Mutating a minibinder against the UPF0235 protein CFU_3872

The target is the UPF0235 protein CFU_3872 from Burkholderiales: MNQNAGVAWCSDIAGGVRLALQVTPNAKKSQIVGPLENVLKLRLQAQPIEGKANEALVRYLAELLDVPRSQVVITHGLANRRKIVEALGPSLKAEAVMRSLLALAQ

The starting design is a minibinder of 89 residues: NFFKEIARILLTITKNIKEIIVEEQRKFLFFRIPVNEAIKKRRREGGAGEEGEKEDKKIQKIFDKIQAIFQKILYRLDQIIIILEELLQ

This is the structural model for those sequences.
Amino acid sequence: MNQNAGVAWCSDIAGGVRLALQVTPNAKKSQIVGPLENVLKLRLQAQPIEGKANEALVRYLAELLDVPRSQVVITHGLANRRKIVEALGPSLKAEAVMRSLLALAQ
Amino acid sequence: NFFKEIARILLTITKNIKEIIVEEQRKFLFFRIPVNEAIKKRRREGGAGEEGEKEDKKIQKIFDKIQAIFQKILYRLDQIIIILEELLQ
Repeated sequence: MNQNAGVAWCSDIAGGVRLALQVTPNAKKSQIVGPLENVLKLRLQAQPIEGKANEALVRYLAELLDVPRSQVVITHGLANRRKIVEALGPSLKAEAVMRSLLALAQ
Repeated sequence: NFFKEIARILLTITKNIKEIIVEEQRKFLFFRIPVNEAIKKRRREGGAGEEGEKEDKKIQKIFDKIQAIFQKILYRLDQIIIILEELLQ
């Protein structure tokens, strides 16, 4: 039927998953907030300095998805709070990733 | 108007360049993953020795630099897109 139709912030791609995120830096700790429309909101423990927030986001997602940092890249929105991230790994599947990340929502 | 038409052309070009860079980054990652697995296998088997471990680290540093360059380019292209979209408002 659908894969969170109208709110598909996580989808399968060749070799991994794609995540649509809205990132708020300057948080006391990194945490998943929850879905909003077509993105997953998260707060990030990182300074809003060029490159620092992006590096922290990659590190955080790599930890949550249990893949090496080198397999997580931002493809869109590197200068925006709304970002598209791709995480590669043969075990990564959109349904399982969504369940895992939503279970962490605070 | 004339300036908005120029901005539309530049925006199209910039987005096309960005998508090429995204594709090349993805190809680089697909290349990098098997290399990482080979390094992990050598480490588990202990066959690389101290000299082999130095070469593995050198290779990973080079890969990290290349990946960082992709990210820097995409960051600048995204900044240009923001500027051009503001001009079109």

The site is a set of target strands, bearing Val73, Ile74, Glu86 and Leu88, and the loops beside them. At the start, the binder's first helix lays Leu29, Phe30 and Ile33 around target Leu88, while its second helix runs from target Ser70 to the loop holding target Leu78 and Ala79. All structures and effects on binding here are a computer model's plausible guesses, not measurements. Each trial is compared with the parent sequence, meaning the best design so far.

1. Introduced into the binder, F30H+R32N gives an improved predicted affinity. On the first helix, binder Phe30 rests against target Ala14 and Leu88, whereas His30 only grazes Leu88. Binder Asn32, like the arginine before it, skims target Ser70, and it also brushes target Gln71. Binder Leu29 and Asn36 gain contacts with that glutamine, and Asn36 with target Pro68, while earlier turns of the helix release target Thr75 and His76. The helix may be settling into a better position, though neither mutation can be credited alone. Both are carried forward.

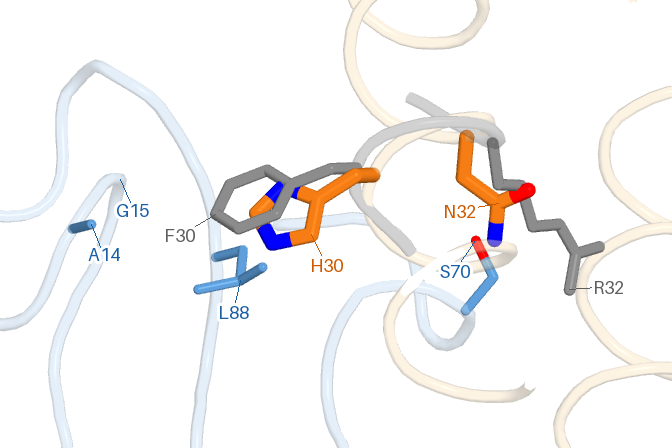
F30H+R32N, with old side chains in gray, new ones in orange, and target Ala14, Gly15, Ser70 and Leu88 in blue. Only one of the repeated predictions is pictured each time, with dashes for its possible hydrogen bonds; the description keeps to bonds found in a majority of the models.

2. If Y75G is engineered into this binder, the target is expected to find it a looser partner. Binder Tyr75, on the second helix, lies against target Glu50, Leu78 and Ala79, and glycine keeps only a faint contact with Leu78. A new hydrogen bond from binder Gln79 to target Glu50 does not appear to compensate. Lost packing and glycine's poor helix propensity probably both contribute. The parent sequence stays.

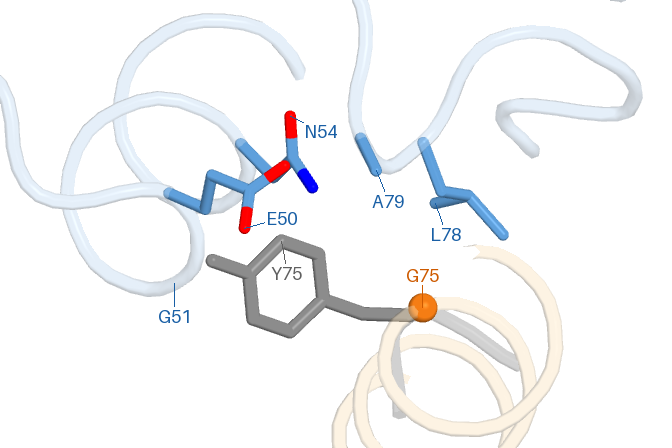
Y75G beside target Glu50, Leu78 and Ala79.

3. Incorporating L29E+Y75F is predicted to reduce affinity sharply. Binder Leu29, on the first helix, nestles against target Gln71, Val73 and Leu88, but glutamate hardly reaches the latter two. Binder Phe75 keeps the tyrosine's partners and adds target Gly51. The likelier cause is therefore L29E, since a charge is costly to strip of water on a hydrophobic patch, although the pair does not isolate it. Neither mutation is kept.

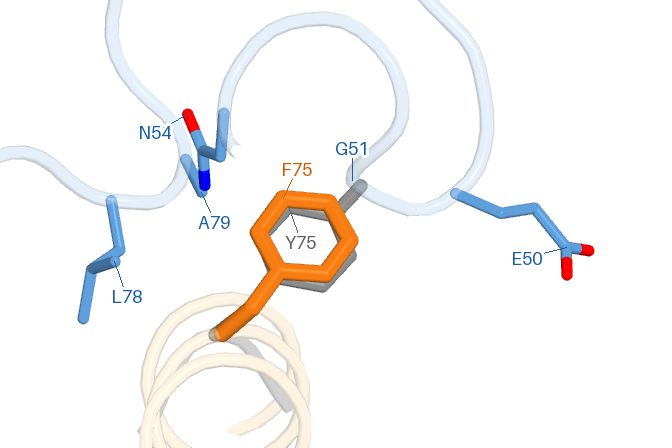
Y75F beside target Glu50, Gly51, Leu78 and Ala79.

4. The binder bearing E37D+Q71F is modelled as sticking to the target far worse than the parent sequence. Binder Glu37, on the first helix, leans on target Pro90. Binder Gln71, on the second, meets target Val73, Ile74 and Leu78 and hydrogen-bonds to the Ile74 backbone. Phenylalanine cannot make that bond, and aspartate has a shorter reach than glutamate. These remain guesses at a cause, because the mutant cannot be placed reliably on the target. The pair is dropped.

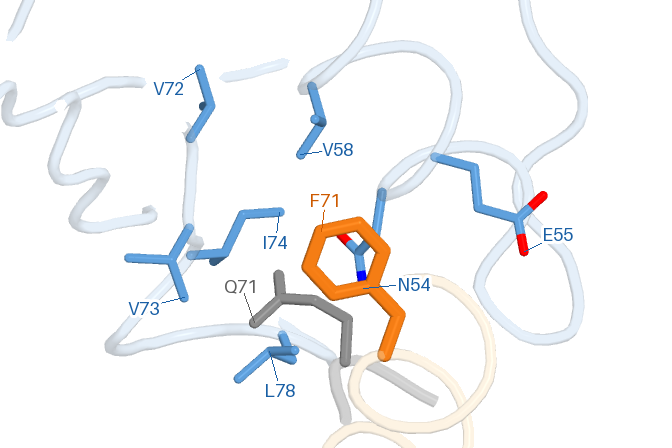
Q71F among target Asn54, Glu55, Val73, Ile74 and Leu78.

5. Within the binder, the I82N change leaves its computed affinity for the target about the same. Binder Ile82, late in the second helix, just brushes target Ala79, while asparagine forms a hydrogen bond to target Asn80. At the rim of an interface, such a bond may simply replace one made with water. Ile82 is retained.

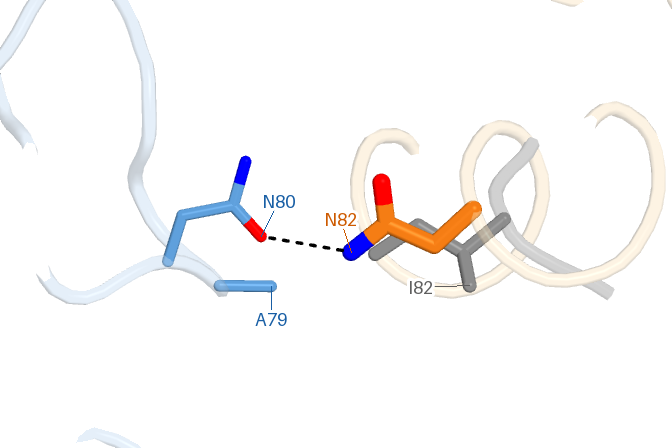
I82N beside target Ala79 and Asn80.

6. Introduced into the binder, L87I gives a predicted affinity that is essentially conserved. Binder position 87 lies near the end of the second helix, where neither side chain makes lasting contact with the target. A conservative swap there presumably has little to act on, and the parent sequence stands.

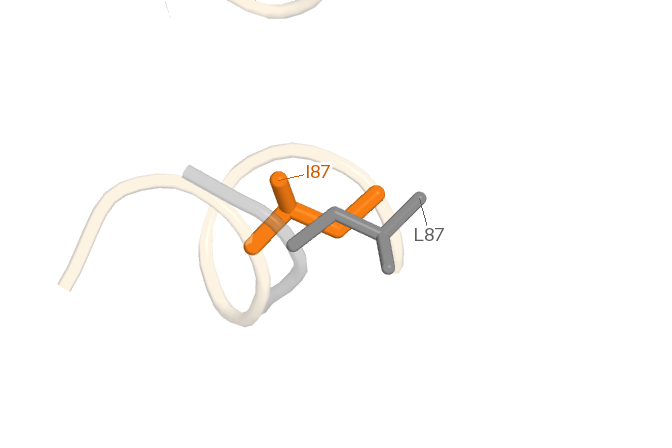
L87I, with no target residue near enough to be drawn.

7. If F63Q+D78F is engineered into this binder, the target is predicted to find it a much looser partner. Both positions are on the second helix, where binder Phe63 grazes target Ser70 and binder Asp78 hydrogen-bonds to the backbone of target Leu78. The mutant yields no trustworthy complex, so its contacts cannot explain the loss. A ring at position 78 might crowd the target loop, or removing Phe63 might disturb the binder's own packing. Both mutations are discarded.

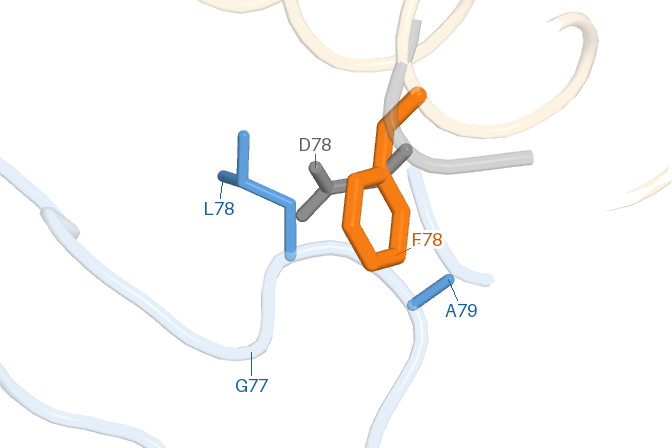
D78F beside target Gly77, Leu78 and Ala79.

8. Incorporating R26E+L74I is expected to reduce affinity greatly. Binder Arg26, on the first helix, forms a salt bridge with target Glu86, whereas Glu26 finds no stable partner. On the second helix, binder Ile74 still touches target Leu78, as the leucine does, but binder Asp78 loses its bond to that residue's backbone. Charge reversal is the conspicuous suspect, yet a preserved contact does not clear the other mutation. The parent sequence is unchanged.

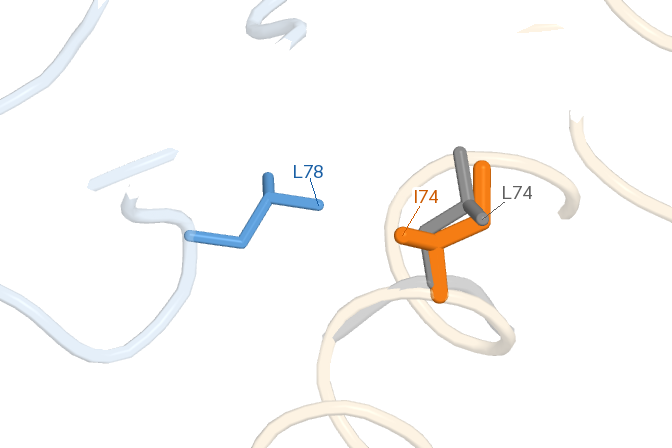
L74I beside target Leu78.

9. The binder bearing D78I is predicted to stick to the target about as well as the parent sequence. The hydrogen bond from binder Asp78 to target Leu78 gives way to hydrophobic packing on the same residue, and binder Leu74 loses its contact there. The bond thus seems replaceable, so its loss alone is unlikely to explain trial 7. With no clear gain, Asp78 stays.

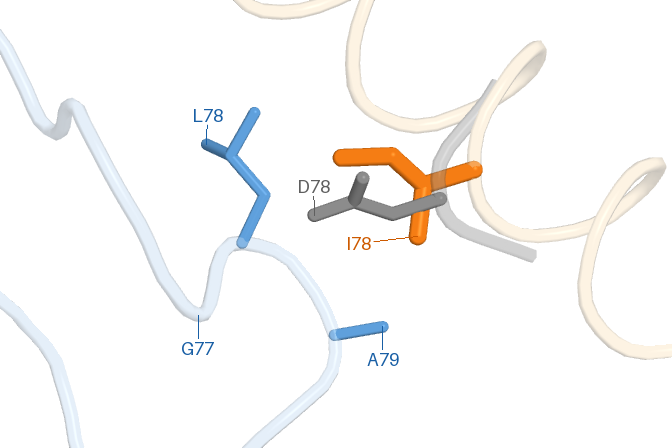
D78I beside target Gly77, Leu78 and Ala79.

10. Within the binder, the L74I change alone greatly decreases its modelled affinity. Binder Leu74 rests on target Leu78, and the mutant has no dependable placement. That contact hardly explains the result, since it disappears without penalty in trial 9. Isoleucine branches next to the backbone and may distort the local helix packing. This mutation could account for trial 8 without any help from R26E, and it is rejected.

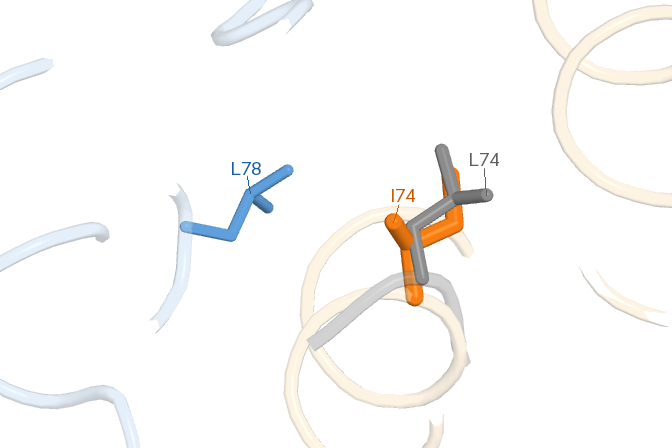
L74I next to target Leu78.

11. Introduced into the binder, I33V gives an improved computed affinity. On the first helix, binder Val33 covers target Gln71 and Leu88 as isoleucine does, with one carbon fewer. Binder His30 now reaches target Ala14, and binder Asn32 and Asp78 bond to the backbones of target Ser70 and Gly77, respectively. In exchange, binder Asp64 loses a bond to target Ser70, and binder Lys72 a salt bridge with target Glu55. The smaller side chain may let the helix seat more comfortably. I33V joins the parent sequence.

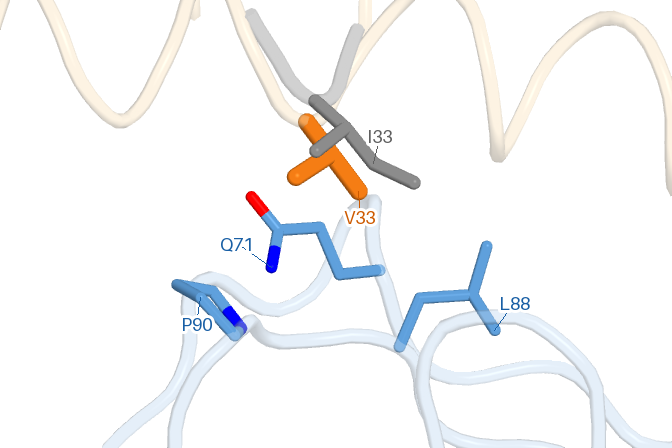
I33V beside target Gln71, Leu88 and Pro90.

12. If R26P is engineered into this binder, the target is expected to find it a looser partner. The salt bridge from binder Arg26 to target Glu86 vanishes, and proline makes no lasting contact in its place. Binder His30 also leaves target Ala14. Proline lacks the backbone hydrogen that a helix needs, so the cost may reflect a strained helix as well as the missing charge. Arg26 is kept.

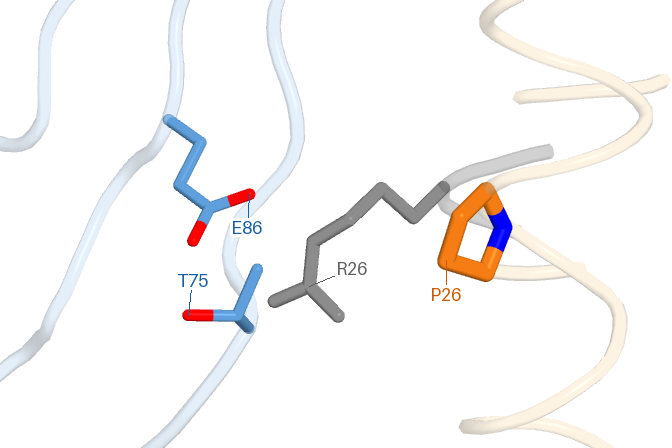
R26P beside target Thr75 and Glu86.

13. Incorporating Q25K+D64N is predicted to reduce affinity severely. Binder Gln25, on the first helix, lies against target Val73, while binder Asp64, on the second, skims target Arg69 and Ser70. No reliable complex emerges for the mutant. Lysine may put an unwelcome charge beside the valine, and asparagine may forfeit attraction to the arginine, but the two effects cannot be separated. Neither mutation goes forward.

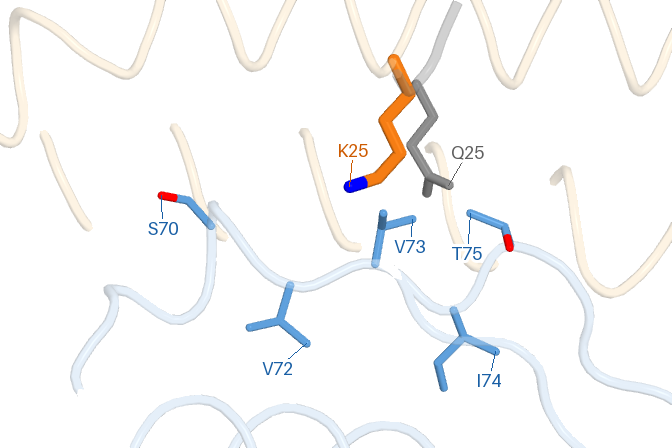
Q25K near target Val73, Ile74 and Thr75.

14. The binder bearing Q67V is modelled as sticking to the target better than the parent sequence. On the second helix, binder Gln67 touches target Ser70 and Val73, while valine touches only Ser70. Binder Asn36 also stops packing against target Gln71, so the contacts do not explain the gain. Perhaps a compact nonpolar side chain is cheaper to bury here than a flexible amide. Q67V enters the parent sequence.

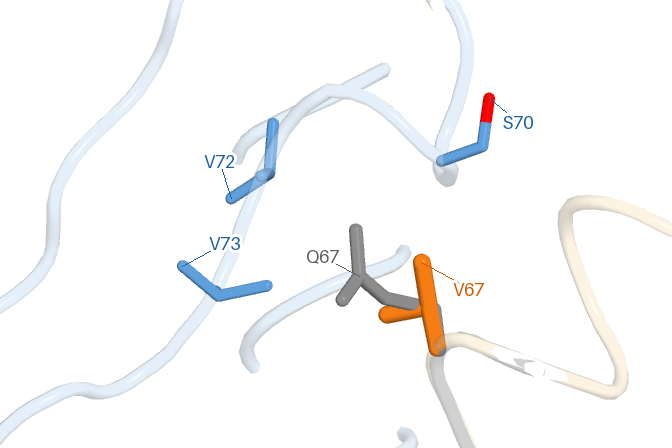
Q67V beside target Ser70, Val72 and Val73.

15. Within the binder, the L29Y change sharply decreases its predicted affinity. Binder Tyr29 still meets target Val73 and Leu88 and even hydrogen-bonds to target Glu86. However, it loses leucine's contact with target Gln71, and binder His30 parts from target Ala14. Together with trial 3, this suggests that the patch suits a medium-sized aliphatic side chain better than a bulky or charged one. Leu29 remains.

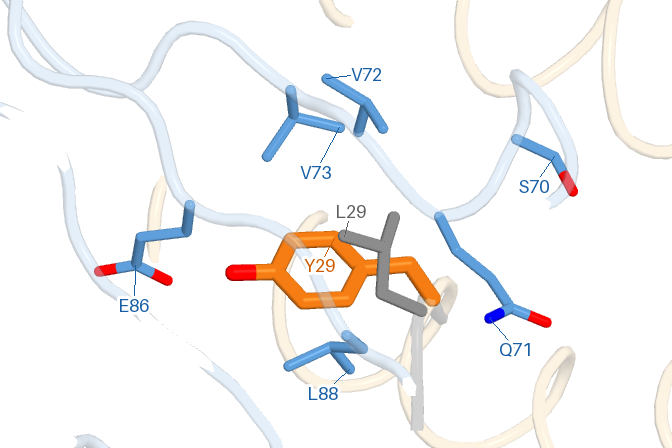
L29Y among target Gln71, Val73, Glu86 and Leu88.

16. Introduced into the binder, F63Q+Q71I gives a compromised predicted affinity. Binder Gln63 packs against and hydrogen-bonds to target Ser70, which phenylalanine merely grazes. Binder Ile71 meets target Asn54 and Glu55, giving up glutamine's hold on target Val73 and Ile74, including the backbone bond. As in trial 4, losing that bond is a plausible cause, though neither trial changes position 71 alone. The pair is not kept.

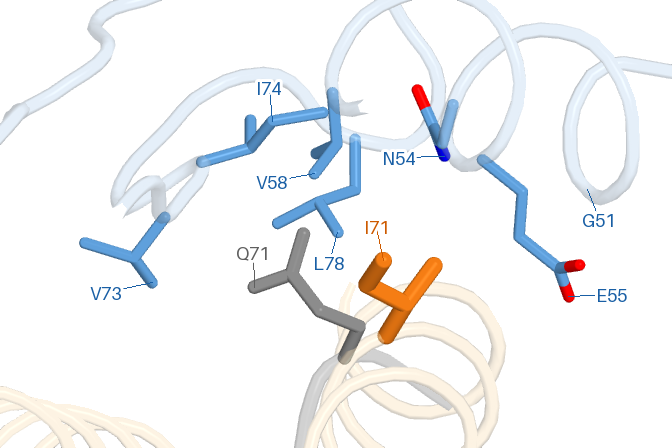
Q71I among target Asn54, Glu55, Val73 and Ile74.

The best design overall carries F30H+R32N+I33V+Q67V. Its interface is modelled with confidence, and it is predicted to bind far better than the starting design.

Its sequence is: NFFKEIARILLTITKNIKEIIVEEQRKFLHFNVPVNEAIKKRRREGGAGEEGEKEDKKIQKIFDKIVAIFQKILYRLDQIIIILEELLQ

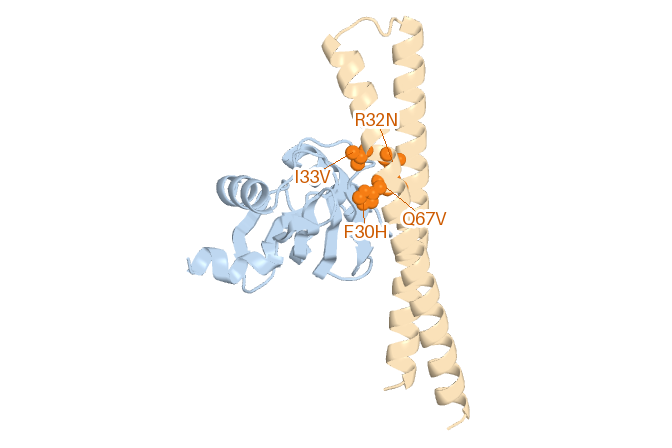
The final complex, with the target in pale blue, the binder in pale orange and the side chains changed by F30H+R32N+I33V+Q67V as orange spheres.

On the binder's first helix, the predictions favor modest aliphatic side chains over target Gln71, Val73 and Leu88, with leucine at position 29 and valine at 33. They also favor binder Arg26 opposite target Glu86, and binder His30 and Asn32 as a pair. Binder Gln25, Asn36 and Glu37 extend this face, though none is tested alone.

On the second helix, the predictions favor a compact valine at binder position 67, leucine at 74, and a large side chain such as tyrosine at 75 to cover target Glu50, Leu78 and Ala79. Glutamine is probably preferred at binder position 71, where it bonds to the backbone of target Ile74. Binder position 78 accepts aspartate or isoleucine, and positions 82 and 87 tolerate the swaps tried.

The predictions argue against proline at binder position 26, tyrosine and probably a charge at 29, isoleucine at 74 and glycine at 75. An added hydrogen bond does not by itself raise the expected affinity, and a side chain whose size and shape fit the surface appears to matter more.